The target is a DUF6572 domain-containing protein from Treponema, possibly just one domain of it: MSVNQTKVIDGIAYDEESKKICLLLSDHLDWSNEYDHLKLLQDKLNTYAYYIQTKQYEKQYSEKEILQALIEIHFKYDISKTVEKFLQVAQDNFGEAGILIECHIEE

The starting binder is a nanobody, numbered sequentially along its chain: QVQLVESGGGSAQPGGSLRLSCAVSGSGFRVDRMGWFRQAPGKQRELVARILTAFGVTNYADSVKGRFTISRDNGWNTVYLQSNSLKPEDSAVYYCNVEVRKGKSPETADYWGQGTQVTVSS

Predicted starting complex, target first:
Amino acid sequence: MSVNQTKVIDGIAYDEESKKICLLLSDHLDWSNEYDHLKLLQDKLNTYAYYIQTKQYEKQYSEKEILQALIEIHFKYDISKTVEKFLQVAQDNFGEAGILIECHIEE
Amino acid sequence: QVQLVESGGGSAQPGGSLRLSCAVSGSGFRVDRMGWFRQAPGKQRELVARILTAFGVTNYADSVKGRFTISRDNGWNTVYLQSNSLKPEDSAVYYCNVEVRKGKSPETADYWGQGTQVTVSS
Repeated sequence: MSVNQTKVIDGIAYDEESKKICLLLSDHLDWSNEYDHLKLLQDKLNTYAYYIQTKQYEKQYSEKEILQALIEIHFKYDISKTVEKFLQVAQDNFGEAGILIECHIEE
Repeated sequence: QVQLVESGGGSAQPGGSLRLSCAVSGSGFRVDRMGWFRQAPGKQRELVARILTAFGVTNYADSVKGRFTISRDNGWNTVYLQSNSLKPEDSAVYYCNVEVRKGKSPETADYWGQGTQVTVSS
């Protein structure tokens, strides 16, 4: 599962220590078509935000205390400054809804 | 209900300029993408320029790069197309297109304007 499947949550986990629900977002695409790639990422992030805000995770985690929702984006390729600014805007918007975004670059 | 009102079309001489505008009205939606498309007689509708709402990332057709500029107002209520160095082959009906989401739903819908004619004399 990856960023090209914009209607799918790629993975979900609960962290007992921090009491966070963590949604994994895999991004395997290079940046040769930056606009189309960012459009996919925008669409997928909106799917994730909807999933979180409608609390669909409660089907599996109804007994867990959840203090924070986190979206972890795992990029296969390095991101440009344009992509960094895109993610900052997304973080600003999602932060108002109590959702954090973290980014990780694969090696 | 989303409504689109295009303006700014008309006639120009080669090398001239026109500024197209598209006002997006309605409530209860978020705009994900705005764009301009065009269609000349006997041809398929083609992308001219588009812009994503997140940070304003843009994309242009090769035929207009360096001559046309897409932009928008701060509230994403109006999208513009500054069309410079116009050529007879730019003559077409230009359509505004927006992609929107209602509320927080991930489902999107495309809306199209009625079109505005651009005619560049040959």

The site is largely helical. The binder's CDR2 covers target Y35, L38 and F86, while CDR1 and CDR3 lie along target K39, Q42, D43, N46 and Y50. All structures and binding outcomes here are computed predictions, with no experiment behind them.

## Position 53

What does T53->Q do in CDR2? It is predicted to impair binding. Threonine only grazes target Q42, and the longer glutamine does no more, so the contacts leave the loss unexplained.

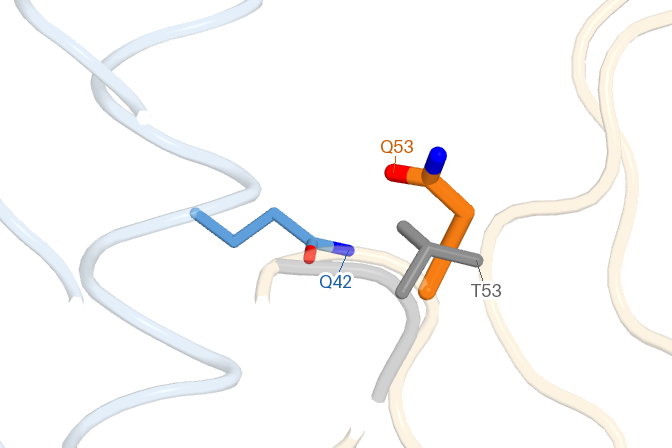
T53->Q beside target Q42, with the old side chain in gray, the new one in orange and target residues in blue. The close-ups each come from a single predicted structure, whose polar contacts are dashed; only those that persist from model to model count as bonds in the text.

## Position 33

How does R33->K in CDR1 fare? It is predicted to impair binding severely. Arginine makes marginal contact with target Y35 and K39. Lysine keeps a positive charge beside target K39, but why it should be so much worse is unclear, as the model cannot place this candidate reliably.

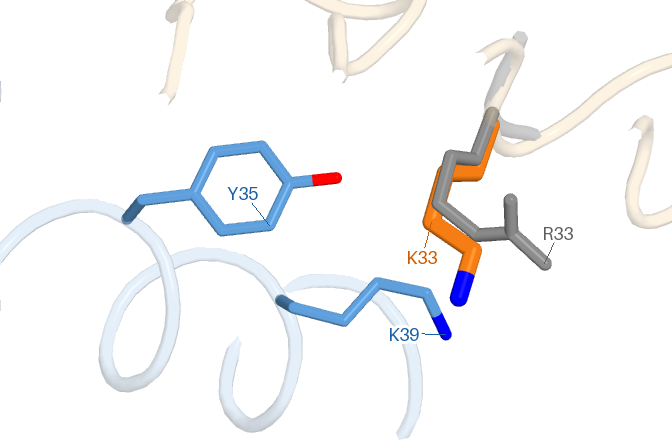
R33->K near target Y35 and K39.

## Position 52

What follows from L52->V in CDR2? Predicted binding is greatly impaired, and no dependable pose emerges. Leucine rests against target Y35, L38 and K39, which the shorter valine may be unable to reach together.

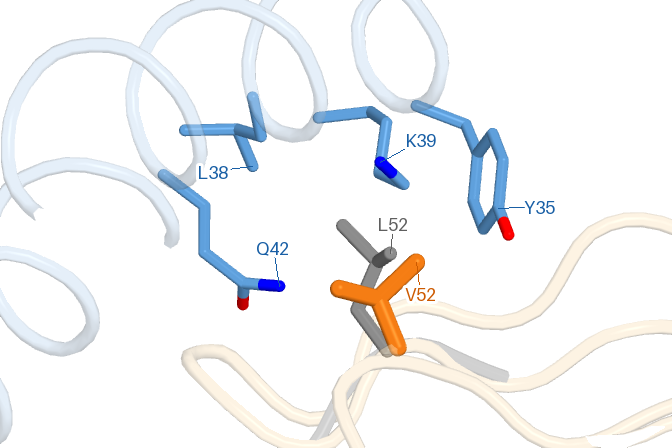
L52->V laid onto the earlier pose, with target Y35, L38, K39 and Q42.

## Position 107

What about the charge reversal E107->R in CDR3? It is predicted to impair binding sharply, leaving the pose uncertain. Glutamate only brushes target K7, though arginine could turn a weak attraction into repulsion.

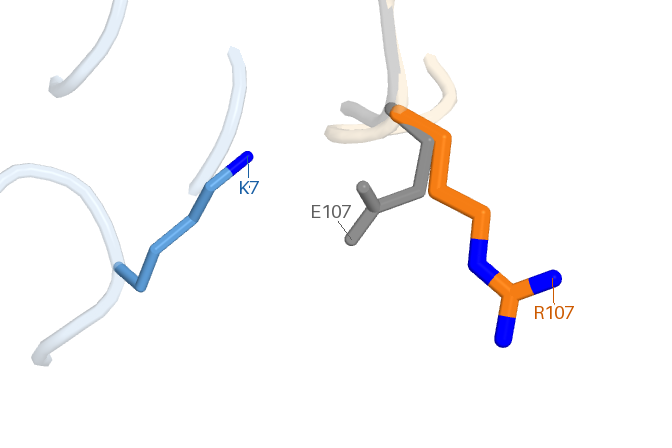
E107->R near target K7.

## Positions 32 and 104

How do the aromatic substitutions D32->Y + K104->F perform? The pair is predicted to impair binding heavily, with no trustworthy pose. In the starting design, binder D32 makes a backbone hydrogen bond to target Q42 and lies near the like-charged D43, while binder K104 leans on target Q53. Either ring might fit poorly.

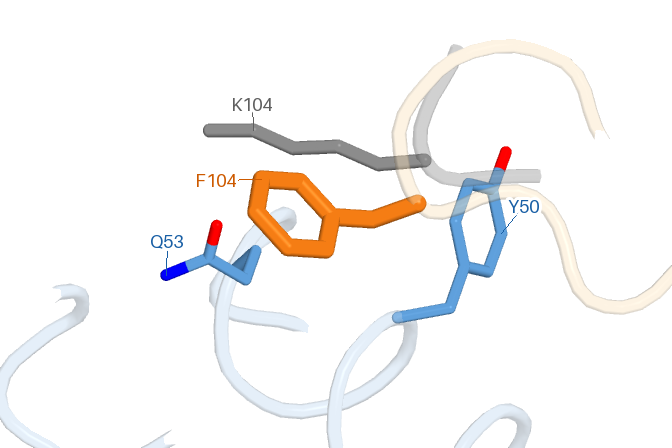
K104->F with target Y50 and Q53.

## Position 57

What is the effect of V57->I in CDR2? A large impairment of binding is predicted, and the complex is poorly defined. Valine sits against target Y35 and L38, perhaps too snugly to allow another carbon.

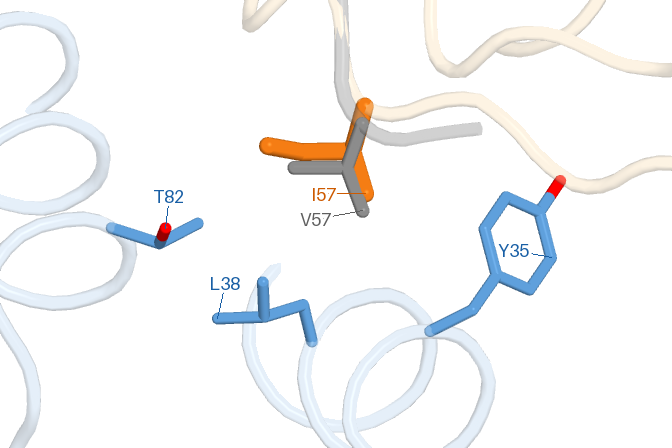
V57->I with target Y35, L38 and T82.

## Position 101

Where does R101->L in CDR3 lead? It is predicted to impair binding greatly. Arginine lies against target N46, and leucine is shorter and uncharged, but without a credible pose the cause stays open.

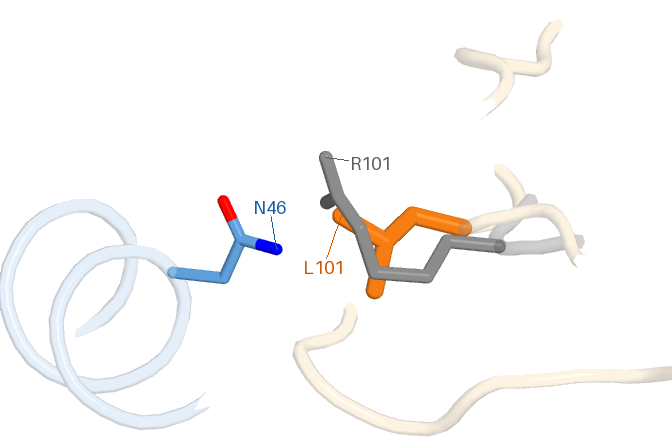
R101->L beside target N46.

## Positions 106 and 107

What happens with P106->F + E107->Q in CDR3? Predicted binding is badly impaired, and the binder finds no settled placement. The original proline contacts target Y50 and makes a backbone hydrogen bond to target K7, which the glutamate skims. Losing proline's rigidity may matter, though the mutations cannot be separated.

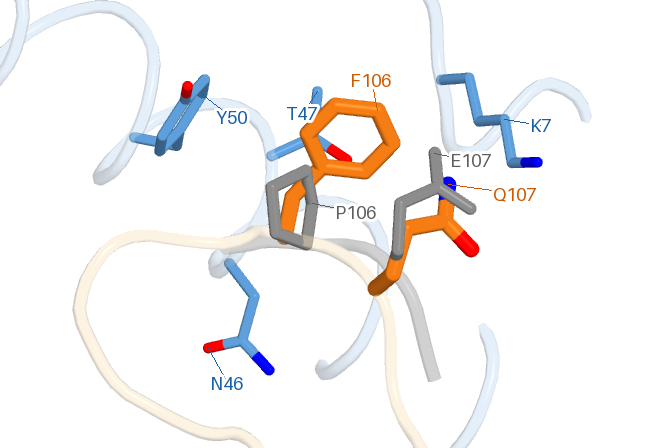
P106->F + E107->Q with target K7, N46, T47 and Y50.

## Position 54

What does A54->K bring to CDR2? It is predicted to improve binding greatly. Alanine touches target Q42 and F86, whereas lysine reaches target V89. Next door, binder F55 trades target T82 and K85 for Q42 and A90, and binder D32 loses its backbone bond to target Q42. The gain may come from this reseating of the loop. This candidate becomes the best design so far.

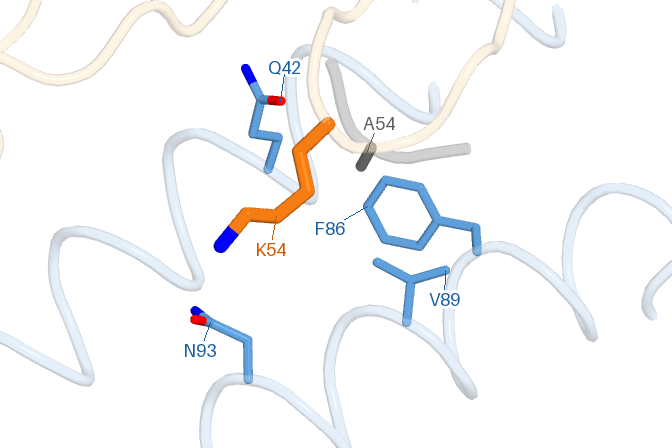
A54->K with target Q42, F86, V89 and N93.

## Positions 33 and 55

With K54 in place, how does R33->P + F55->L fare? It is predicted to impair binding severely, and the binder adopts a different pose. Proline loses the arginine's faint contacts with target Y35 and K39. Leucine leaves the phenylalanine's patch of target Q42, F86, V89 and A90 for L87, Q88 and I101, forming a backbone hydrogen bond with target C103. Either mutation could drive the move.

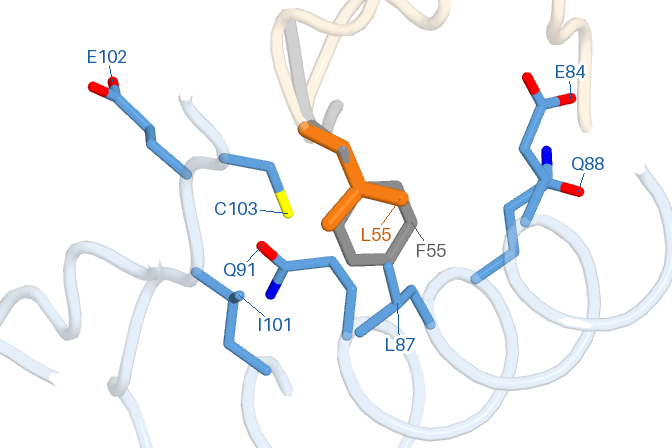
F55->L with the old binder laid onto the new pose, near target L87, Q88, I101 and C103.

## The ring at 55

What does F55->Y do to the best design so far? It is predicted to impair binding strongly, yielding no reliable pose. Tyrosine adds only a hydroxyl to the ring lying on target Q42, F86, V89 and A90, and these contacts do not account for the drop.

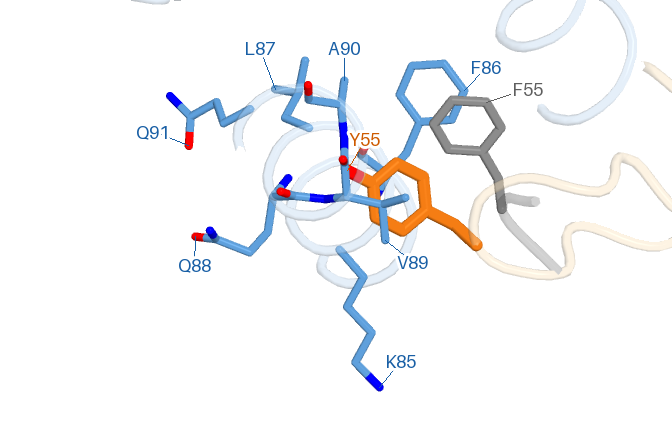
F55->Y laid onto the earlier pose, with target residues K85 through Q91.

## Position 106

How does P106->S turn out? The model predicts greatly impaired binding and cannot settle on a pose. Proline now rests on target T47 and Y50, keeping its backbone bond to target K7. Serine offers less nonpolar surface and probably loosens CDR3.

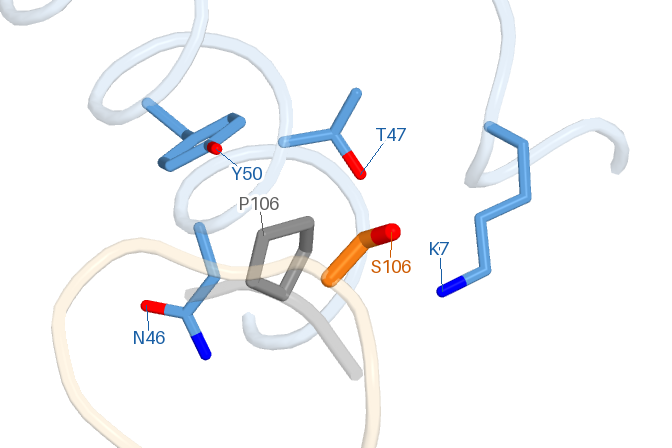
P106->S laid onto the earlier pose, with target K7, N46, T47 and Y50.

## Positions 33 and 101

What comes of R33->E + R101->L? Together they are predicted to improve binding. Where arginine hardly reached target Y35 and K39, glutamate packs against both, with a hydrogen bond to Y35 and a salt bridge to K39. Leucine keeps the contact with target N46, binder P106 joins it there, and binder K104 leaves target Q53.

Charge pairing is a plausible explanation, but neither mutation is tested alone in this background. Both are carried forward with K54.

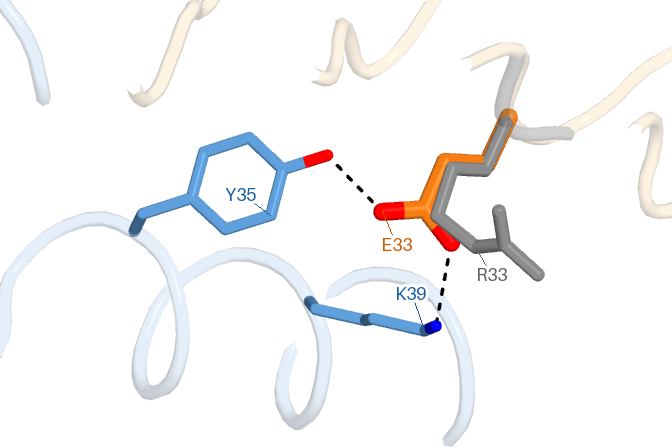
R33->E with target Y35 and K39.

## Position 55 with E33 and L101

What does F55->Y do in this setting? It is predicted to improve binding, and joins the best design so far. Tyrosine covers the same target Q42, F86, V89 and A90 as phenylalanine, so no new contact explains the gain. The opposite outcome earlier suggests that its effect depends on the rest of the interface.

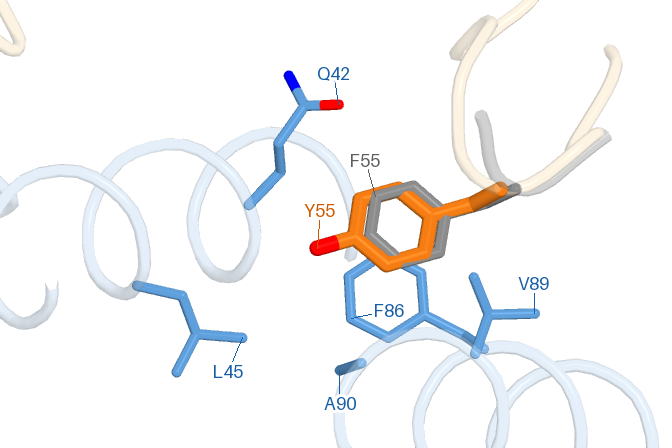
F55->Y with target Q42, L45, F86, V89 and A90.

## Positions 54 and 104

How does K54->F + K104->G compare? Predicted binding is essentially unchanged, and the pair is not kept. Binder K54 by now lies against target N93, while phenylalanine only grazes N93 and V89. At 104, glycine is as peripheral to target Y50 as lysine. Binder R30 gains a hydrogen bond to target N46, and binder L101 takes over from P106 in packing there, so gains and losses may cancel.

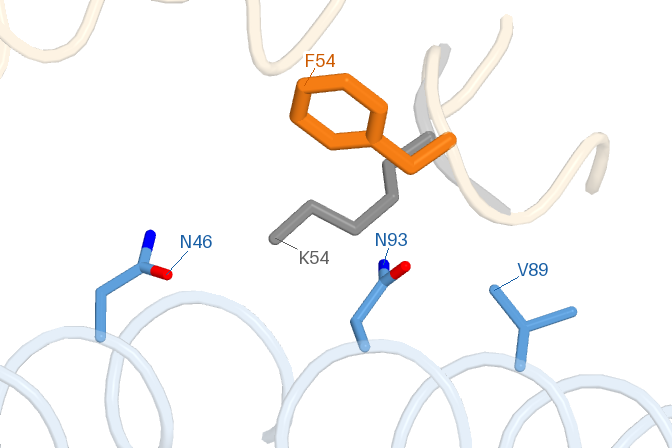
K54->F with target N46, V89 and N93.

## The side chain at 57

What is the result of V57->W? It is predicted to impair binding by a wide margin. Valine contacts target Y35, L38 and T82. Tryptophan keeps L38 and T82 and reaches K85 and F86, but gives up Y35. As with isoleucine, extra bulk seems unwelcome.

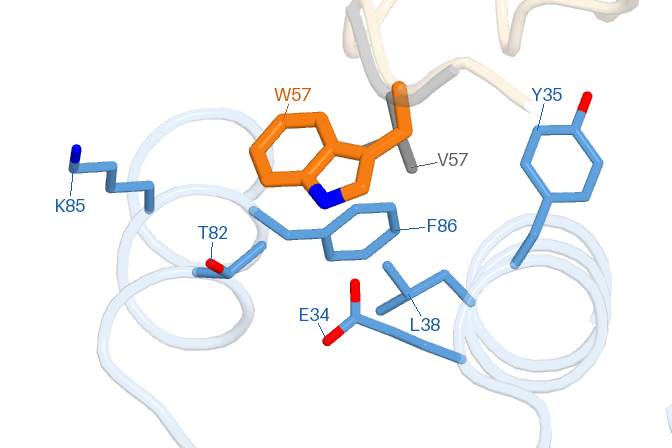
V57->W with target Y35, L38, T82, K85 and F86.

## Position 99

What does E99->W change in CDR3? It leaves predicted binding about the same and is not adopted. Glutamate forms a salt bridge with target K39 but sits near target D43, so losing attraction and repulsion together may balance out. Tryptophan scarcely meets K39. Meanwhile, binder K54 gains a hydrogen bond to target N93, and binder R50 comes near the like-charged target K39.

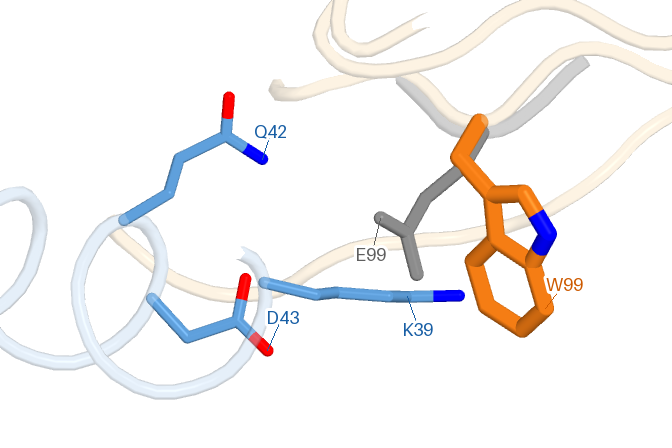
E99->W with target K39, Q42 and D43.

## The resulting design

The best design overall carries R33->E + A54->K + F55->Y + R101->L. It has a confidently modelled interface and is predicted to bind far better than the start: QVQLVESGGGSAQPGGSLRLSCAVSGSGFRVDEMGWFRQAPGKQRELVARILTKYGVTNYADSVKGRFTISRDNGWNTVYLQSNSLKPEDSAVYYCNVEVLKGKSPETADYWGQGTQVTVSS

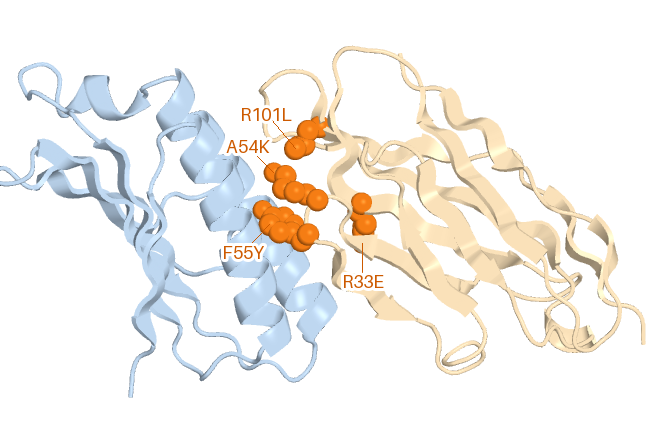
The final complex, with the target in pale blue, the binder in pale orange and the mutated side chains as orange spheres.

## What the target wants

The predictions favor a close fit around target Y35 and L38, with leucine at binder 52 and valine at 57. Binder R50 and N59 also contact target Y35, and R50 pairs with target D36, though neither is varied here. Glutamate at binder 33 suits target Y35 and K39, at least alongside L101, whereas the salt bridge from binder E99 appears replaceable.

Toward target F86, V89 and N93, the predictions favor a side chain larger than alanine at binder 54, with lysine the only one tested alone. They also favor an aromatic ring at 55, preferably tyrosine once E33 and L101 are present. Proline at 106 is the preferred partner for target N46, T47 and Y50.

The changes they disfavor are shortening binder 52, enlarging 57, replacing P106, and introducing glutamine at 53, lysine at 33 or arginine at 107. Context matters too: F55->Y and R101->L each impair predicted binding in an earlier background, yet both belong to the best design.